The target is a polymerase beta nucleotidyltransferase domain-containing protein from Eubacterium sp. An11, possibly just one domain of it. The binding site centres on a helix, with neighbouring loops and strands around it.

Target sequence: MIMVIYTRMKKETLQGLNKSCLVSKRHLDAINKCVEIIQCFDLVFEEIILFGSCAKSRSRFGSDIDLMILVNEMPPKKKIFDLKNILCDEIEMKSGIEVDLKVATVTNFNSAKSFFYNVIKKDGIILWKS

Starting binder, a 122-residue nanobody numbered sequentially along its chain: QVQLVESGGGVVQAGGSLRLSCAASGSTLTINVLAWYRQAPGNVRRLVAAIIADSGIANYEDSVRGRFTISRDNAENTVSLQMNSLKPEDTAIYYCNVKLSAPGYPIRLESWGQGTQVTVSS

Computed backbone of the complex, before any changes:
């Protein structure tokens, strides 16, 4: 069992600003493209954070890419919807990897009261920071 | 290190056109995204248009969509902004920007040009 998994899976290092994780080349390429698309989009943001199974080096073939974008001020819902649609068209439809995008303010993210945000602060990989 | 040299700014009457160019040189890093930003007096710097270097996917702010076109010349490593139907509201300093990475790494770095003034008069 273990030997079959060893010979069929190869992980590569994704180096973030704070720490690194191991993901497949397929996920690495998709994550890099997500960052490019977000950087190309008309959105003012402070950070892009990878979280979830990819950030914990526990991703499998079918694992999602979980991303948090931190902003100083929440954009209109239409802008978030438009970004999600571009990510769907360019990443999900082309690679088969789903992208779960979340947007939060820096203030709310840094609040000590959110268990969900605290897990991301602990486990997250900072992909870009202004 | 990437050095950015902007050109093409100036004074033009409303309804007119200008073409901005930005040449990137000295890069040992991969340029991933090329963009134009602008800053009007008393305002923050805002994205105007961006293009992904390898795919050519472009995005525009709402107020310029259909009037401005971003394009890339891969032979000259330049990005251009064709600005048509210019309005006085388009008056700003326009900055070239690039997002960069080491091969195989997520985007980490950016570089800015010095800016070029565009003035649209009535």
């Amino acid at each position: 069992m273990i030997m079959v998994i060893y010979t069929r899976m190869k992980k590569e290092t994704l180096q973030g600003l704070n720490k690194s994780c191991l993901v497949s080349k397929r996920h690495l390429d998709a994550i890099n493209k997500c960052v490019e698309i977000i950087q190309c989009f008309d959105l003012v943001f402070e950070e892009i954070i990878l979280f979830g199974s990819c950030a914990k080096s526990r991703s499998r073939f079918g694992s999602d890419i979980d991303l948090m974008i931190l902003v100083n001020e929440m954009p209109p819902k239409k802008k978030i919807f438009d970004l999600k649609n571009i990510l769907c068209d360019e990443i999900e439809m082309k690679s088969g990897i789903e992208v779960d995008l979340k947007v939060a303010t820096v203030t709310n993210f840094n609040s000590a009261k959110s268990f969900f945000y605290n897990v991301i602060k602990k486990d997250g990989i900072i992909l870009w920071k202004s | 290190q990437v050095q950015l040299v902007e050109s093409g700014g100036g004074v033009v009457q409303a309804g007119g056109s200008l073409r901005l160019s930005c040449a990137a040189s000295g890069s040992t890093l991969t340029i991933n995204v090329l963009a134009w930003y602008r800053q009007a007096p008393g305002n923050v710097r805002r994205l105007v248009a961006a293009i992904i270097a390898d795919s050519g996917i472009a995005n525009y702010e709402d107020s310029v969509r259909g009037r401005f076109t971003i394009s890339r010349d891969n032979a000259e490593n330049t990005v251009s902004l064709q600005m048509n139907s210019l309005k006085p509201e388009d008056t700003a300093i326009y900055y070239c920007n690039v997002k960069l990475s080491a091969p195989g790494y997520p985007i980490r770095l950016e570089s800015w040009g010095q800016g070029t003034q565009v003035t649209v008069s009535s």

All structures here are computed, and each effect comes from comparing modelled interfaces, with nothing measured. Each step makes substitutions in the incumbent, the best binder so far.

Should the S55→E variant bind the target worse than the incumbent? Yes, it is predicted to bind far worse. S55 in CDR2 only grazes target K33, and with glutamate there the model finds no reliable placement for the binder. The neighbouring binder D54 already lies near target E36, so another acid may add repulsion.

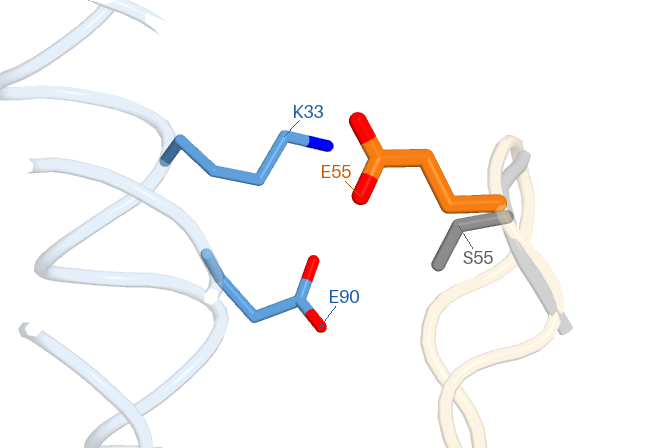
S55→E beside target K33 and E90, with the old side chain gray, the new one orange and target residues blue. These views use one predicted model apiece and draw its polar contacts as dashes; only those that persist from model to model count as bonds in the text.

Is the S55→T variant worse at binding than the incumbent? No, it is predicted to be about equivalent, and serine stays. Threonine gives up the faint touch on target K33 and makes no lasting contact. A small, neutral side chain seems sufficient here.

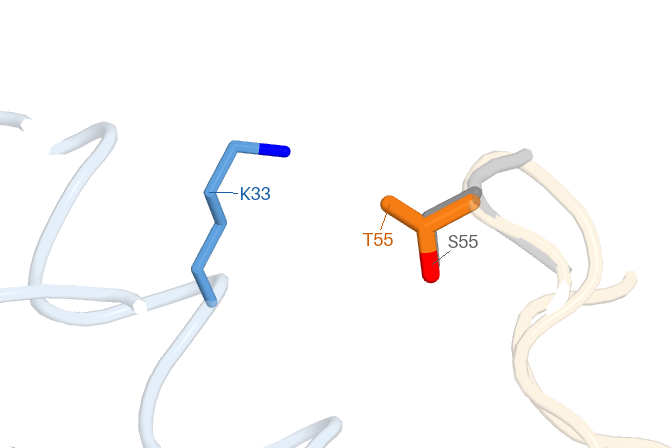
S55→T beside target K33.

How does V33→P + N59→L alter recognition of the target? Predicted recognition worsens sharply. V33 in CDR1 rests against target E36 and C40, and N59 in CDR2 against C40 and F41, but the variant has no dependable pose. Proline constrains the backbone and leucine removes a polar amide; either could be responsible.

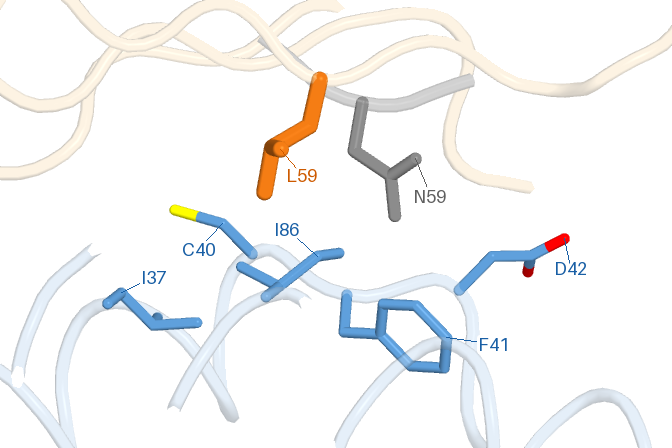
N59→L among target I37, C40, F41, D42 and I86.

Does N59→V compromise recognition? Yes, severely, according to the model, which cannot settle on a complex. Changing this position alone is therefore enough. Although asparagine lies against the hydrophobic target C40 and F41, a branched, nonpolar replacement may lack the shape or hydrogen-bonding ability needed there.

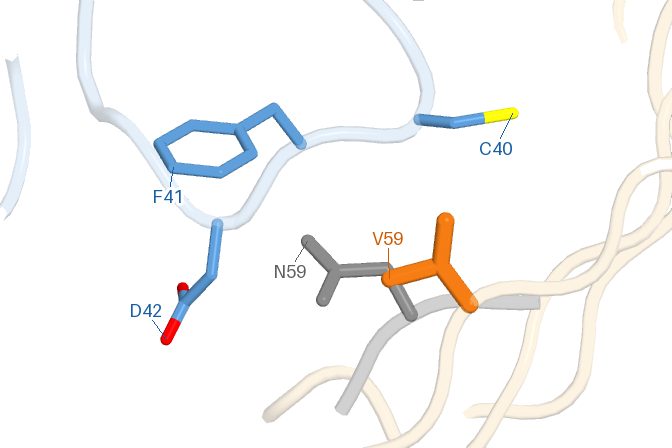
N59→V near target C40, F41 and D42.

Is this binder improved by I107→V + R108→W? It appears not; predicted binding worsens. In CDR3, I107 nestles among target V35, E36, Q39 and W128, while R108 hydrogen-bonds to the Q15 backbone and lies along G16 and L17. The variant's pose is uncertain, and the effects of shortening one side chain and making the other aromatic cannot be separated.

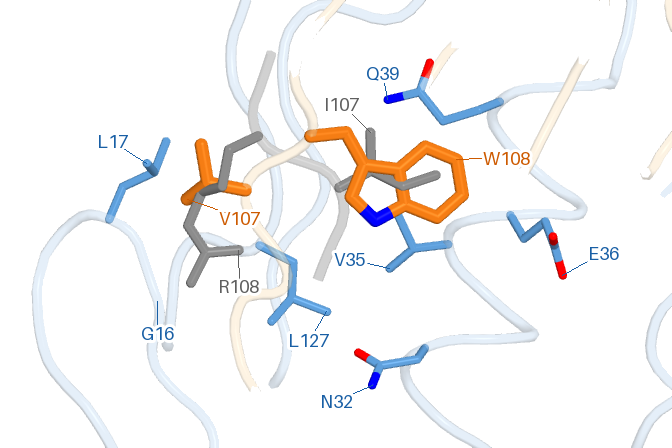
I107→V + R108→W with target G16, L17, N32, V35, E36, Q39 and L127.

Should the I107→G variant bind worse than the incumbent? Yes, far worse in the prediction, with no trustworthy pose. Glycine removes the whole side chain that fits between the target helix and W128, and it makes the loop more flexible. This suggests that I107 is an anchor.

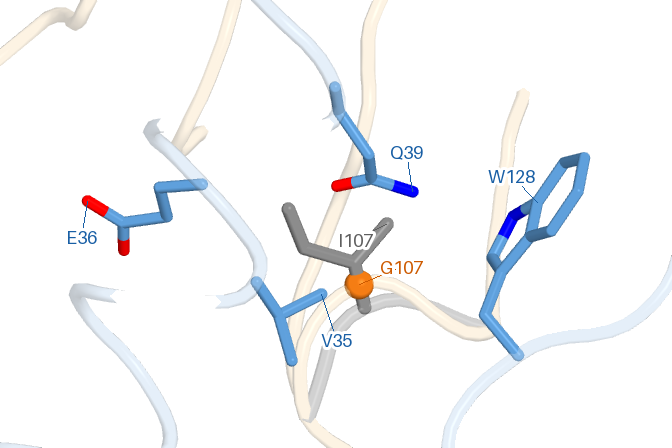
I107→G facing target V35, E36, Q39 and W128.

Is the I57→V variant worse at binding than the incumbent? Yes, it is predicted to be worse. I57 in CDR2 leans on target E90, whereas valine only brushes E90 and C40. With one carbon fewer, it probably lacks the reach to pack well.

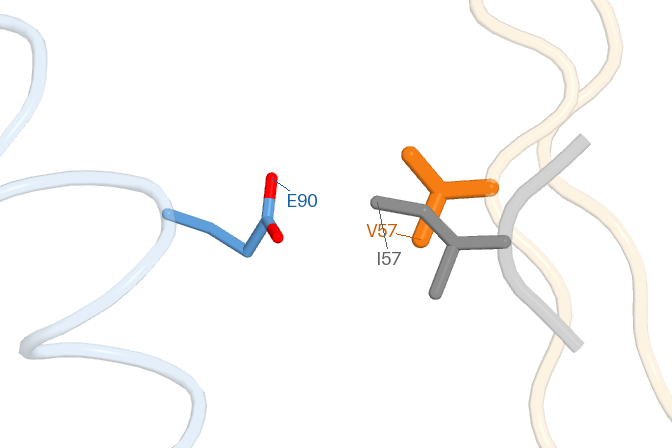
I57→V beside target E90.

How does N32→V + N59→W alter recognition? Modelled recognition becomes much worse, and no clear pose emerges. Valine cannot make the hydrogen bond that binder N32 in CDR1 offers target E36, and tryptophan may crowd C40 and F41. The blame cannot be divided, although every replacement of N59 so far accompanies a large decline.

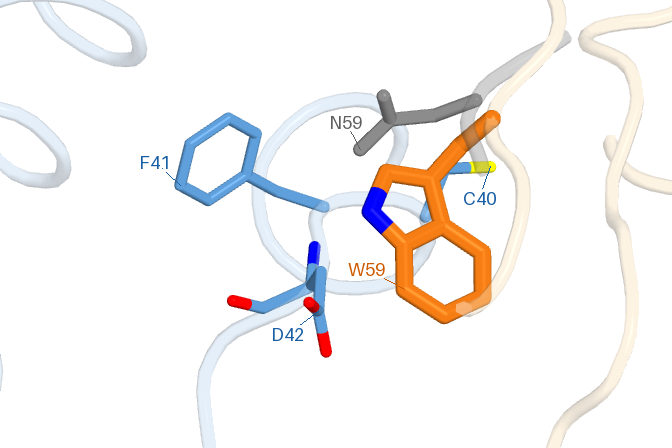
N59→W near target C40, F41 and D42.

Does P106→V compromise recognition? No, predicted recognition improves, and this variant becomes the incumbent. Proline in CDR3 only skims target L14, Q15, N32 and L127. Valine settles against L14, V35 and L127, a hydrophobic patch that plausibly suits its branched side chain. Elsewhere, binder D54 no longer sits close to the like charge of target E36, which may also help.

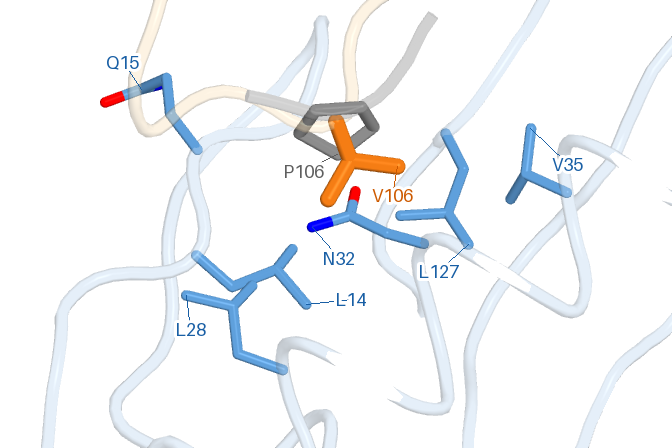
P106→V among target L14, Q15, L28, N32, V35 and L127.

Is this binder improved by I57→F? It appears so in the model, and phenylalanine is carried forward. Isoleucine packs against target E90, while the ring keeps that contact and reaches I86 too. Together with the valine result, this suggests that the position rewards hydrophobic reach.

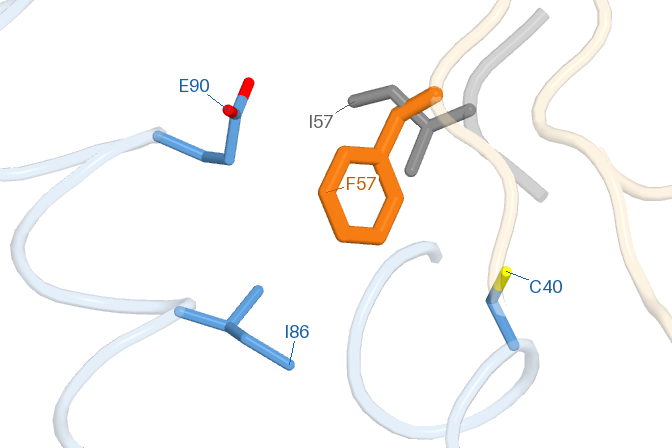
I57→F with target C40, I86 and E90.

Should the I52→L variant bind worse than the incumbent? Yes, it is expected to bind far worse. I52 in CDR2 covers target E36, I37 and C40; leucine, the same size but branched differently, loses I37. Binder D54 regains a salt bridge to target K33 but also comes close to E36 again. Shape seems to matter here as much as hydrophobicity.

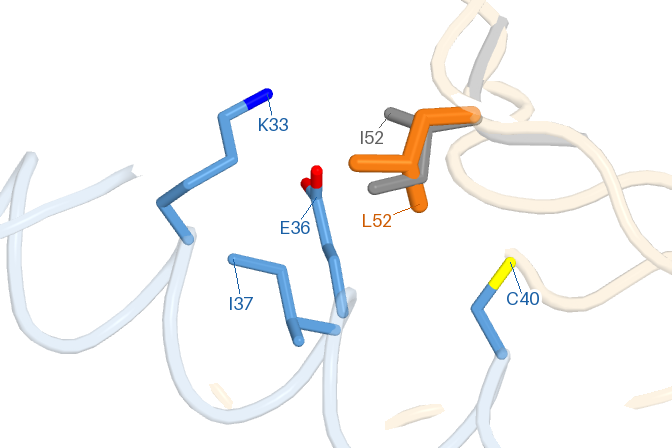
I52→L against target K33, E36, I37 and C40.

Is the N32→K + R108→N variant worse at binding than the incumbent? No, it is predicted to be better, and both substitutions are kept. Binder K32 still lies against target E36, without the former hydrogen bond but with a complementary charge. R108, which by now packs only against target L17, gives way to an asparagine that lightly touches L17 and W128. Binder G104 gains a backbone-to-backbone hydrogen bond with target Q15, and I107 gains packing against Q39. CDR3 may sit better, but neither substitution can be credited alone.

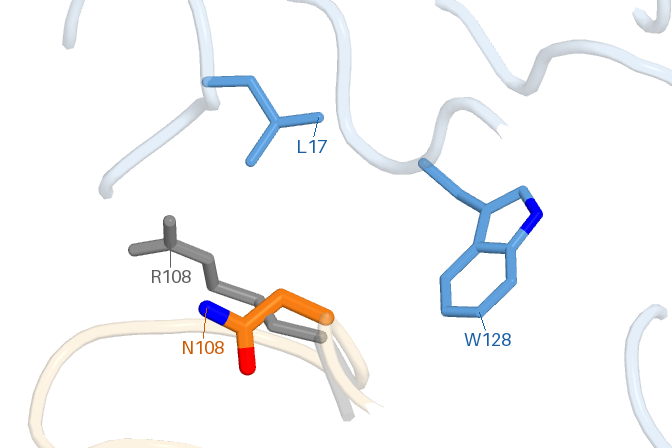
R108→N near target L17 and W128.

How does A50→L + I107→V alter recognition? Predicted recognition falls steeply, leaving no convincing pose. A50 in CDR2 sits against target C40, where leucine may not fit, and valine shortens the side chain lodged among V35, E36, Q39 and W128. Both changes may contribute.

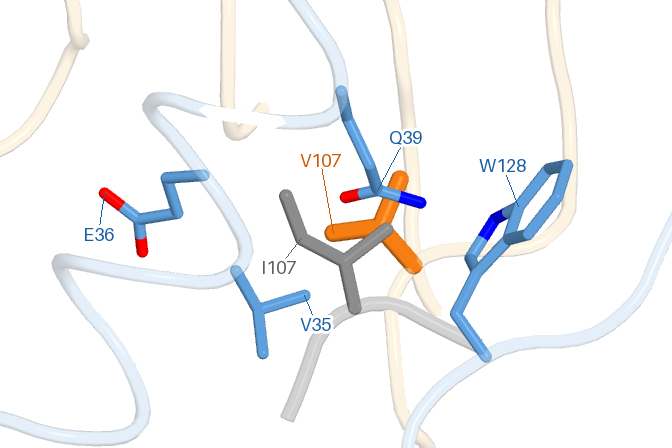
I107→V facing target V35, E36, Q39 and W128.

Does K32→T + I107→V compromise recognition? Yes, the model ranks it lower. Threonine keeps contact with target E36 but carries no charge. Valine only grazes V35, E36, Q39, L127 and W128, and binder K99 and E110 lose their packing against W128. A loosened CDR3 is a plausible explanation, though I107→V is never tested alone.

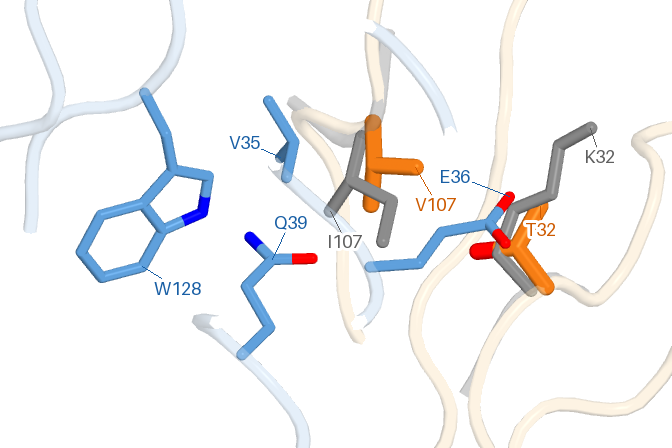
K32→T + I107→V with target V35, E36, Q39 and W128.

Is this binder improved by K32→N + Y105→R? It appears not; computed binding weakens. Asparagine restores the hydrogen bond to target E36, and arginine in CDR3 lies against Q15 as tyrosine does. Binder V106 trades contact with target N32 for L14, while the G104 backbone bond to Q15 and the packing of I107 against Q39 disappear. A shift in CDR3 may be the cost, and either substitution could cause it.

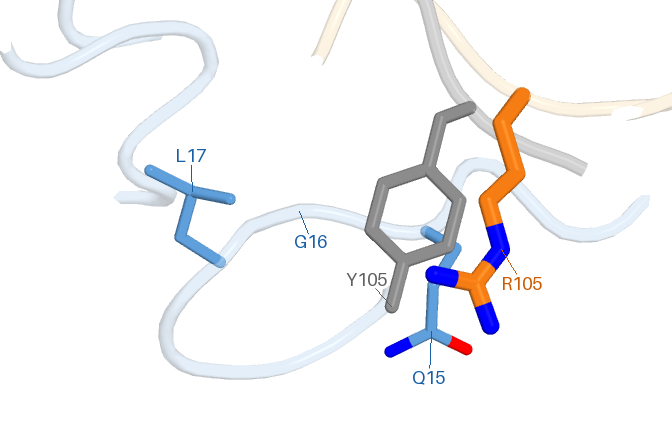
Y105→R beside target Q15, G16 and L17.

Should the Y105→S variant bind worse than the incumbent? Yes, it is predicted to be worse. Serine loses tyrosine's packing against target Q15 and only just reaches target N32. The G104 backbone bond is again lost, as is the contact of V106 with target N32. The ring may help hold this loop in place.

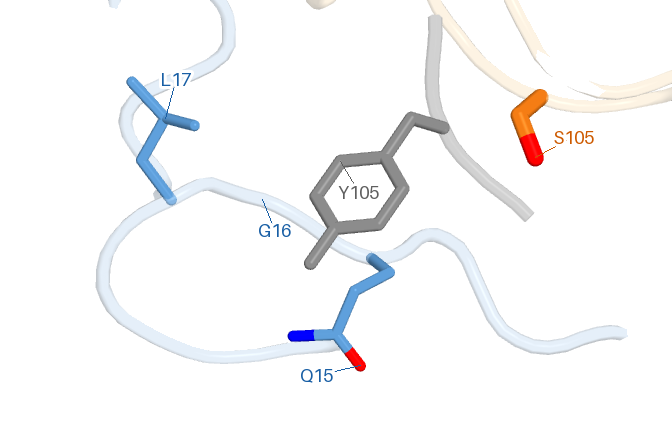
Y105→S beside target Q15, G16 and L17.

The best design overall carries N32→K + I57→F + P106→V + R108→N. It is predicted to bind far better than the starting nanobody, with a confidently modelled interface.

Final sequence: QVQLVESGGGVVQAGGSLRLSCAASGSTLTIKVLAWYRQAPGNVRRLVAAIIADSGFANYEDSVRGRFTISRDNAENTVSLQMNSLKPEDTAIYYCNVKLSAPGYVINLESWGQGTQVTVSS

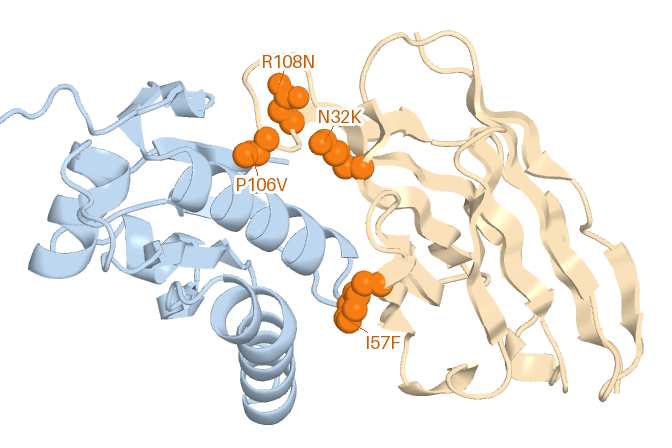
The final complex, with the target pale blue, the binder pale orange and the side chains that differ from the start as orange spheres.

The predictions favor a binder that fits closely along the target helix from V35 to C40 and packs on both sides of it. In CDR2, they favor isoleucine at 52 against target I37, a large hydrophobic ring at 57 reaching I86 and E90, and asparagine at 59, which in the final model hydrogen-bonds to the C40 backbone. In CDR3, they favor tyrosine at 105 against target Q15, valine at 106 by V35 and L127, and isoleucine at 107 between the helix and W128. Binder K32 with N108 is supported as a pair, while keeping V33 and the small A50 against target C40 rests only on combined substitutions.

The same predictions argue against glutamate at binder position 55, leucine at 52, nonpolar replacements at 59, and shorter side chains at 57, 105 or 107. An added salt bridge or hydrogen bond does not ensure better predicted binding when packing is lost elsewhere.